Interviewer: The target is bacterial cysteine synthase B: MKFDNVLQTVGRTPVVRLNSFTGYLAHELWVKLESFNPAGSVKDRPALNMIEDAEQRGTLNPGDTIIEPTSGNTGIGLAMVAAVKGYRAIFVMSEDMSVERKQILLAYGAELVLTPADKGTVGAIEEARRLSEEKGYFFVGQHYNPANPAAHEITANEIYEDFGEKLDAIVCTTGTGGTISGLSTHLKTGFPI

The starting minibinder is: ELTVVATNAEVYDRNDDVVTFRVGDLDVILRDDGDLYVFDEDDKRPVPIDNFDQDTIILVRRR

Predicted complex (target, then binder):
């Protein structure tokens, strides 16, 4: 299978049945492997969707600079997307973040702005907003951007294609749960999310 | 932090490190450190599932 660029490989992650010691159970257990995304995490999905949403809305234009206060997997996903699409990417994070994370971002060609460790996450957010306002950089805003959870409509469709209406539960970490709840129309609900 | 989406699941124990819930006849214990244990309704033997993390989505269906 050949692709024109790596962003075309985001999503469509494999679903694998767990067979060890599960044969006597009344249920099948399957895992959907989000680590198979090209930048290594589920966050590649919202990273791509937030950028493409901004392109569609016209708030992000060719050659623009994006900025985000993050030291996590969303930053890595955004760095990959920016590298492929030709955006300059700036990530603002506390100076005490691991060397490995800094190196991954730099390897994608991203720029880092380090903030004092004693100001924590709030300090990184404040500096990213200040730079965005001063320089006109596109603030991605993963924590407030509706395109973040909306990315998981595609995730939900992938699950539906694999299981149809024969699914009793989905278990995931916080940050993927809200949008996946849209699949619950074929599941019998027992929980608020 | 872990989130469960299910049509027929009940959460019946939750603390900082563990969520225990039931899907139909299946009991599930899910730990924040990535360990997942499942039981038949008969509570015979827990099945450990290693390496559950933020990039794993667990999907459960009756056979």
């Amino acid at each position: 299978m050949k692709f024109d660029n790596v962003l075309q490989t985001v999503g469509r992650t494999p679903v694998v049945r767990l067979n060890s010691f599960t044969g006597y159970l009344a249920h099948e257990l399957w895992v959907k492997l989000e680590s198979f995304n090209p930048a290594g995490s589920v966050k590649d999905r919202p990273a791509l969707n937030m950028i493409e949403d901004a392109e569609q809305r016209g708030t992000l234009n060719p050659g623009d600079t994006i900025i985000e206060p993050t030291s996590g997997n969303t930053g890595i996903g955004l760095a990959m997307v920016a590298a492929v699409k030709g955006y300059r990417a700036i990530f603002v994070m506390s100076e005490d973040m691991s060397v490995e994370r800094k190196q991954i971002l730099l390897a994608y060609g991203a720029e880092l702005v380090l903030t004092p460790a004693d100001k924590g996450t709030v300090g990184a957010i404040e500096e990213a907003r200040r730079l965005s306002e001063e320089k006109g950089y596109f603030f991605v805003g993963q924590h407030y951007n509706p395109a973040n959870p909306a990315a998981h409509e595609i995730t939900a469709n992938e699950i539906y294609e694999d299981f149809g209406e024969k699914l009793d539960a989905i278990v995931c970490t916080t940050g993927t749960g809200g949008t996946i709840s849209g699949l619950s129309t074929h599941l019998k609900t027992g929980f608020p999310i | 932090e872990l989130t469960v989406v299910a049509t027929n699941a009940e959460v019946y124990d939750r603390n900082d490190d563990v969520v225990t819930f039931r899907v139909g006849d299946l009991d599930v214990i899910l730990r924040d450190d990535g360990d997942l244990y499942v039981f038949d309704e008969d509570d015979k033997r827990p099945v450990p599932i290693d390496n559950f993390d933020q990039d794993t989505i667990i999907l459960v269906r009756r056979r």

Designer: Every structure here, and every verdict on whether binding rises, falls or holds, comes from computation rather than measurement.

Interviewer: The first mutant is E10N/I57V. Binder strand residue E10 has no lasting target contact, while I57 pairs backbones with target K32 and touches E34 and C172. Is it predicted to bind more weakly than the starting design, our reference, or more strongly?

Designer: Probably neither; the predictions are roughly equal, and the reference stays. Valine may be similar enough to isoleucine, but the mutant's placement is too uncertain to tell.

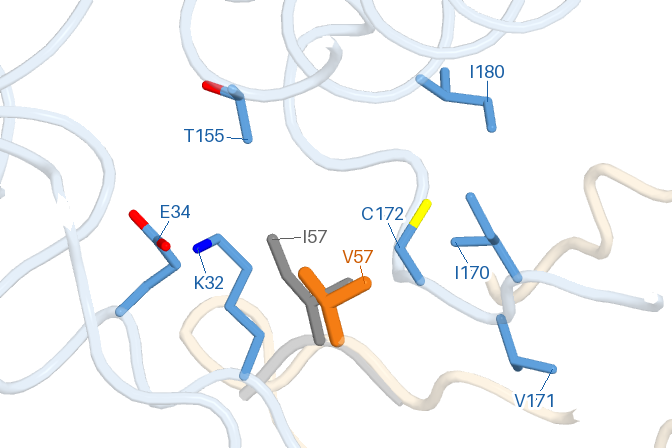
I57V near target K32, E34 and C172, with the old side chain gray, the new one orange and target residues blue. The close-ups each come from a single predicted structure, whose polar contacts are dashed; the text goes by what most predictions agree on, which may be fewer bonds.

Interviewer: Binder L30 grazes target V171. D55, in a binder loop, hydrogen-bonds to the backbones of target E34 and V42 and touches S35 and S41. Will L30V/D55P engage the target more strongly in the model?

Designer: No, less strongly in the prediction, with no reliable pose. Proline lacks both a backbone NH and aspartate's carboxylate, which could disrupt those bonds, though L30V may contribute.

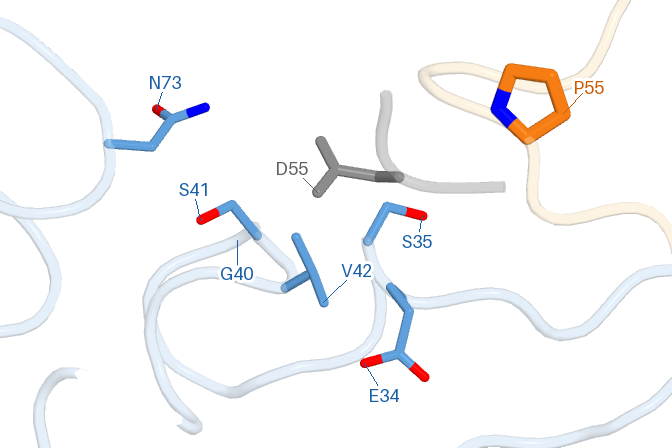
D55P, laid onto the reference pose, near target E34, S35, S41 and V42.

Interviewer: Could L2E/G24A give a tighter modelled hold? Both sit in binder loops, L2 against target T173 and G24 without a consistent partner.

Designer: Yes, a tighter predicted hold, making this the reference. E2 still touches T173, while A24 meets target D168 and hydrogen-bonds through its backbone to H27. The binder's first strand also shifts register, so T3 pairs with target T174 and V5 with C172. Either mutation could be responsible.

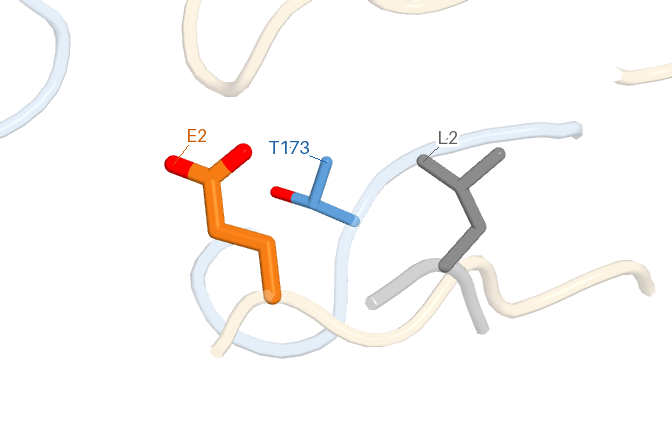
L2E beside target T173, with the old binder laid onto the new pose.

Interviewer: Binder strand residue V38 rests against target L29, and D55 bonds to target E34 and V42. Does V38A/D55E lose computed affinity?

Designer: Yes, much predicted affinity is lost, and no dependable pose emerges. Alanine may leave a gap by L29, and glutamate may overreach where aspartate fits.

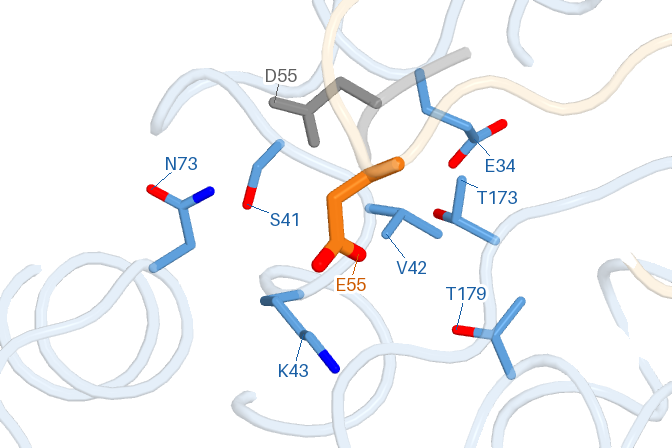
D55E near target E34, S41, V42 and K43.

Interviewer: Would D55L alone, at that same contact with target E34 and V42, be expected to bind more weakly or more strongly?

Designer: Far more weakly, the prediction says. The pose is unresolved, but this isolates position 55. Leucine is close to aspartate in size and has no side-chain hydrogen bonding, so the bond to V42 probably matters.

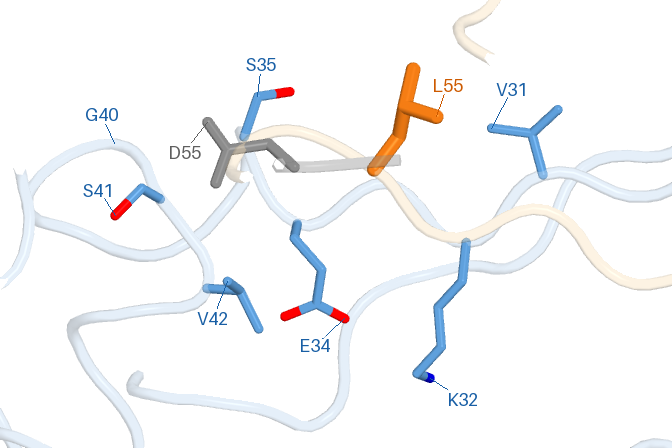
D55L near target E34, S35, S41 and V42.

Interviewer: A6, in the binder's first strand, touches target V171. Is A6S predicted to engage the target more strongly?

Designer: No, its modelled binding is weaker. S6 pairs backbones with target I170, while binder T3 and V5 lose their pairing with target T174 and C172. The strand seems to slip out of a better register.

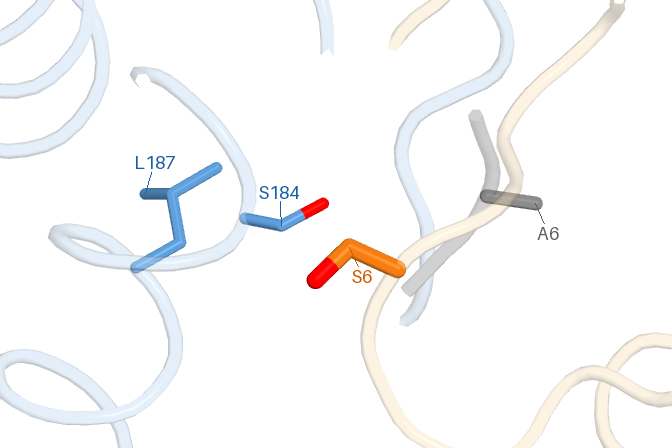
A6S near target S184 and L187, with the old binder laid onto the new pose.

Interviewer: Binder loop residue E2 contacts target T173, which D53, in another loop, only brushes. Could E2A/D53W tighten the predicted hold?

Designer: No, the expected hold is much looser. Two negative charges go and a bulky ring arrives, but without a trustworthy pose the cause stays open.

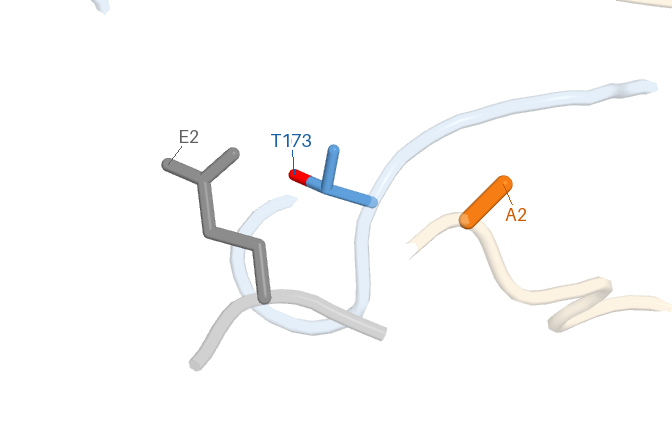
E2A, laid onto the reference pose, beside target T173.

Interviewer: Binder loop residue N8 skims target D168 and T189. R61, in the binder's last strand, pairs backbones and forms a salt bridge with target E28, and touches F163 and K166. Does N8L/R61L lose modelled affinity?

Designer: Yes, predicted affinity falls steeply. Leucine cannot form that salt bridge, a plausible cause, although the pose is uncertain and N8L is not tested separately.

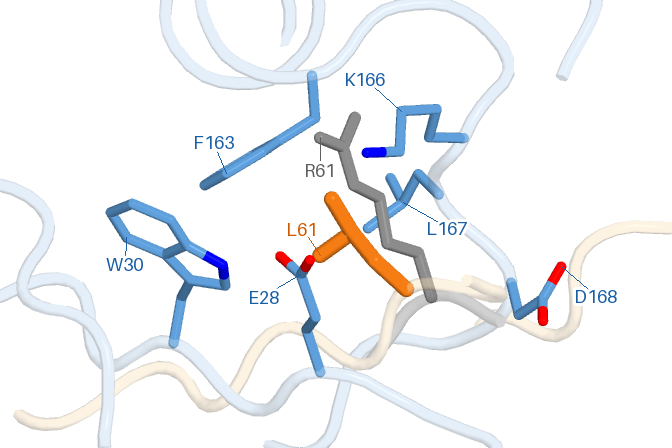
R61L near target E28, W30, F163 and K166.

Interviewer: Binder loop residue D40 lies against target Y24, and D55 against target E34 and V42. Is D40G/D55E predicted to bind more weakly or more strongly?

Designer: More weakly, as computed, with no clear pose. Glycine removes the side chain near Y24. Both mutants carrying D55E fall behind, suggesting that charge alone is not enough there, though each has a second mutation.

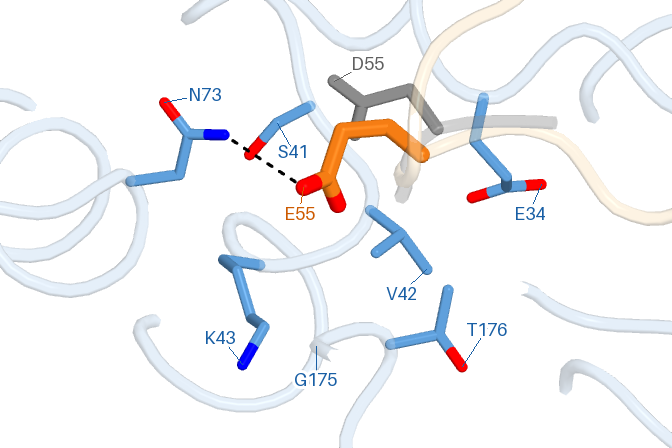
D55E near target E34, S41, V42 and N73.

Interviewer: Binder A24 touches target D168 and hydrogen-bonds to H27. Is A24E expected to engage the target more strongly?

Designer: No, weaker binding is predicted. The H27 bond disappears, and the glutamate sits close to D168, where like charges probably repel.

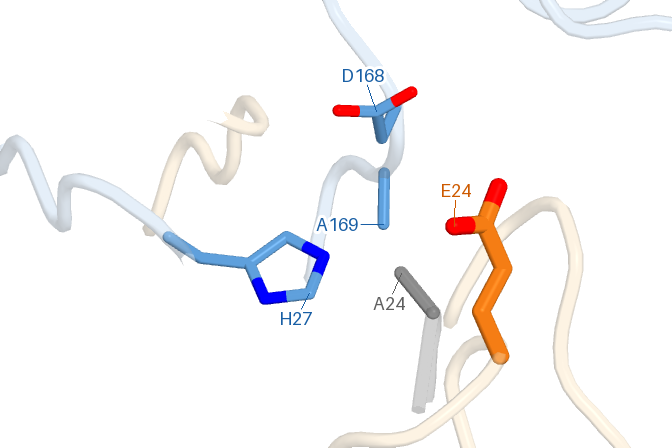
A24E near target H27, D168 and A169.

Interviewer: Could A6V/L26Q give a tighter computed hold? Both are binder strand positions, A6 touching target V171 and L26 touching target H27.

Designer: No, a looser one in the model. Q26 keeps H27 and adds target A26, but the first strand slips, pairing binder V4 with target C172 and V6 with I170. A6S also disturbs the register, so alanine may be what suits position 6.

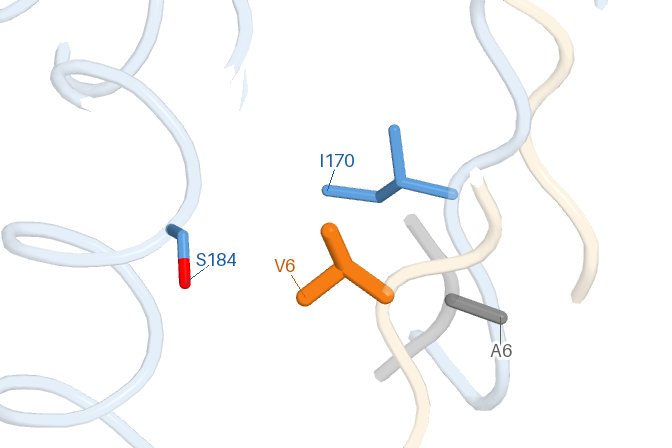
A6V near target I170 and S184, with the old binder laid onto the new pose.

Interviewer: I58, in the binder's last strand, pairs backbones with target V171 and nestles against it. Does I58Y lose predicted affinity?

Designer: Yes, the computed loss is large. No convincing pose forms, so I can only infer that tyrosine's ring is too bulky between the paired strands.

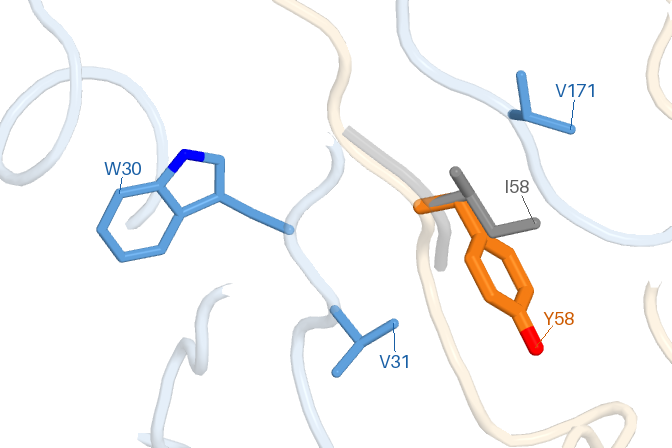
I58Y near target W30, V31 and V171.

Interviewer: Binder V5 pairs with target C172 and touches T174 and P192, while R61 has its salt bridge to target E28. Would V5F/R61K be expected to bind more weakly or more strongly?

Designer: Probably neither; the predictions come out about equal, so the reference stays. F5 keeps the pairing and reaches target G177, S181 and F191. K61 keeps the salt bridge, though it sits near target K166's like charge. Both may be tolerated, or their effects may cancel.

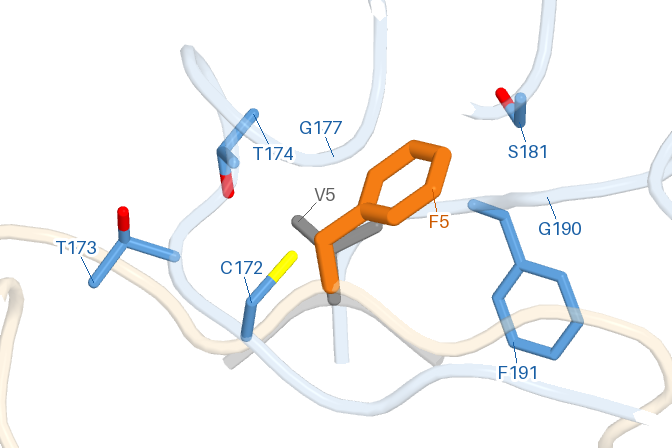
V5F near target C172, T174, G177, S181 and F191.

Interviewer: Binder strand residues V38 and V47 both touch target L29, and V47 also meets F21 and T22. Will V38A/V47A engage the target more strongly in the model?

Designer: No, far less strongly by prediction, and the placement is unreliable. Trimming both valines probably strips hydrophobic cover from L29 and F21, and may loosen the binder's own fold.

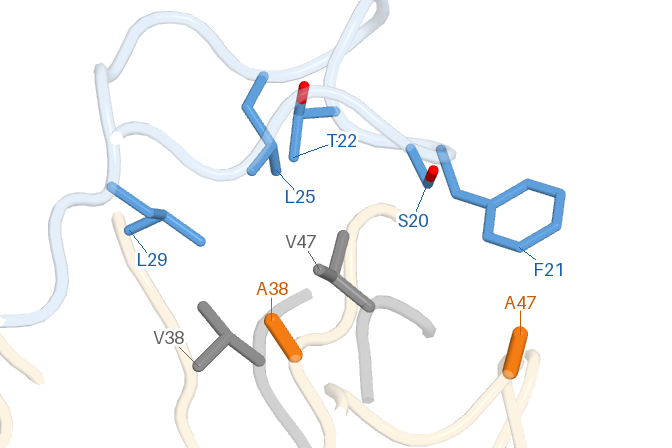
V47A and V38A, laid onto the reference pose, near target F21, T22, L25 and L29.

Interviewer: Binder V5 lies by target C172, T174 and P192. T56, in the last strand, only brushes target V31, K32, V171 and C172. Could V5L/T56M tighten the expected hold?

Designer: Yes, the modelled hold is tighter, and this becomes the reference. L5 keeps its backbone pairing and fits against C172 and target I180, while M56 settles onto V31. Binder F21 and F52 also gain contact with V171. Longer nonpolar side chains plausibly fill the space better, but the credit cannot be divided.

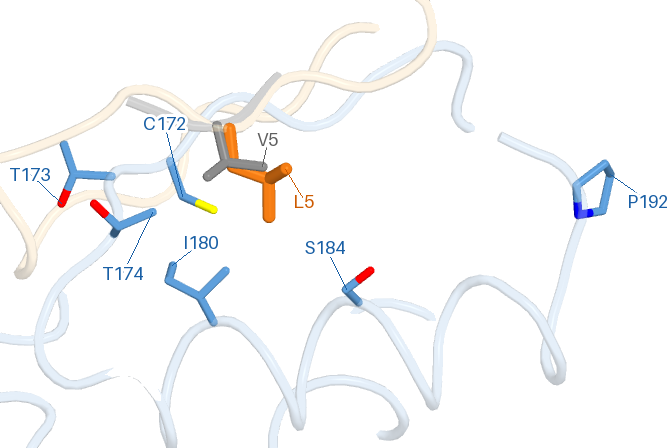
V5L near target C172, T174, I180 and P192.

Interviewer: In the binder's loops, K44 touches target Y24, and F52 covers target V171, C172 and T173. Does K44L/F52W lose computed affinity?

Designer: Yes, a great deal in the prediction. L44 loses Y24, while W52 keeps phenylalanine's partners. Binder F21 also leaves target V171, and binder R45 leaves target F21. The larger ring may displace neighbours, or the lysine may be missed.

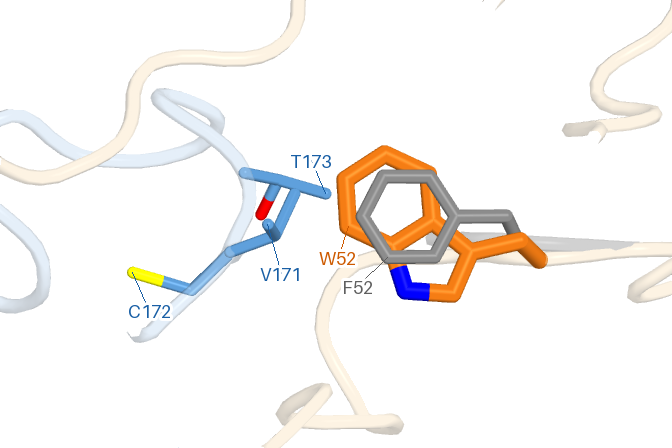
F52W against target V171, C172 and T173.

Interviewer: Binder loop residue T7 hydrogen-bonds to target I170 through both backbone and side chain, and R61 bridges to target E28. Is T7I/R61M predicted to bind more weakly or more strongly?

Designer: More weakly, as modelled. Both keep their backbone pairing, I7 reaching target L187 and K188, and M61 reaching W30. But the hydroxyl's bond and the salt bridge are gone, and nonpolar contact apparently cannot compensate.

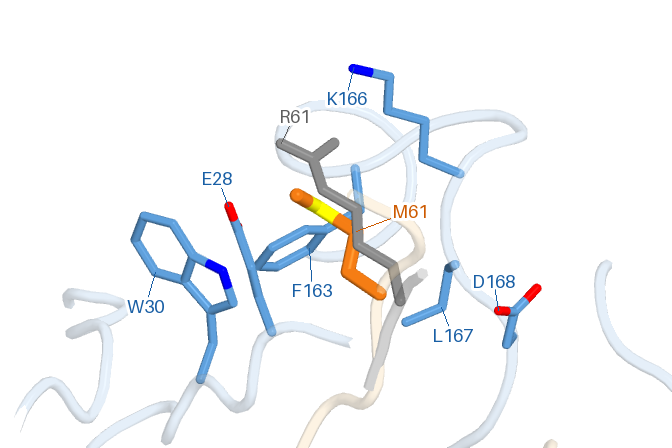
R61M near target E28, W30, F163 and K166.

Interviewer: Binder loop residue E41 is just within reach of target Y24. Is E41D expected to engage the target more strongly?

Designer: Yes, stronger binding is predicted, so it is carried forward. D41 sits against Y24. Elsewhere, binder Q54 gains target V42, and L5 trades target I180 for T174. The shorter side chain may seat the loop better with the same charge.

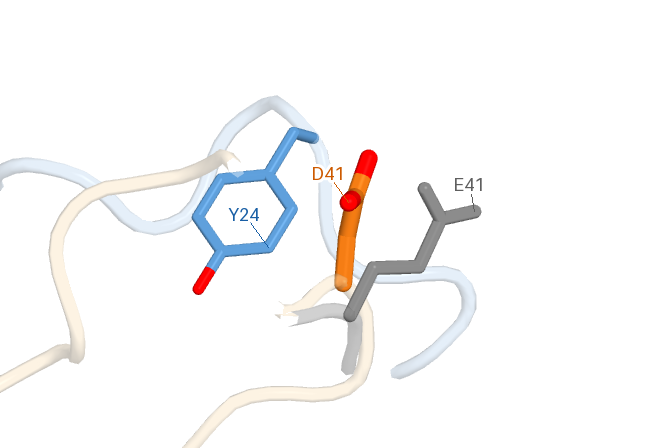
E41D beside target Y24.

Interviewer: Which design is best overall?

Designer: That one, carrying L2E/V5L/G24A/E41D/T56M. It is predicted to bind far better than the start, with a confidently modelled interface: EETVLATNAEVYDRNDDVVTFRVADLDVILRDDGDLYVFDDDDKRPVPIDNFDQDMIILVRRR

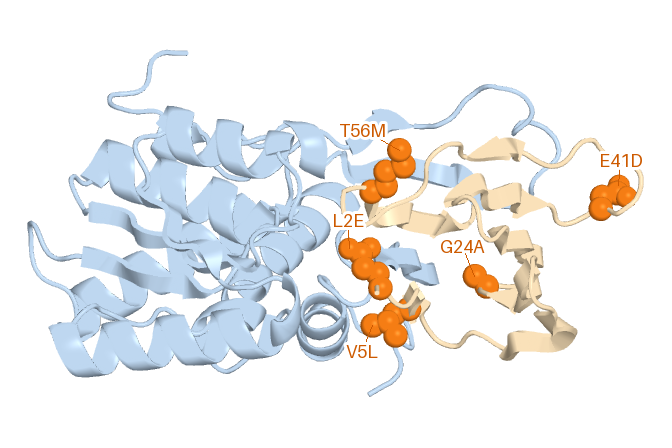
The final complex, with the target pale blue, the binder pale orange and side chains that differ from the start as orange spheres.

Interviewer: What does this target want from a binder?

Designer: The predictions favor backbone pairing with its strands. Binder residues 57 to 61 run between target E28 to K32 and D168 to V171, while T3, L5 and T7 pair with target T174, C172 and I170.

Around that, they favor moderately sized hydrophobic side chains on the binder: isoleucine at 58, valines at 38 and 47 over target L29, and leucine at 5 together with methionine at 56. Alanine suits 6 and 24. The preferred polar residues are aspartate at 55 for target V42's backbone, aspartate at 41 beside target Y24, and probably a positive charge at 61 for target E28 and threonine at 7.

They argue against replacing D55, a bulky ring at 58, negative charge at 24 beside target D168, and mutations at 6 that shift the strand. Trimming the valines or neutralizing 61 also looks costly, though that evidence comes only from paired mutations.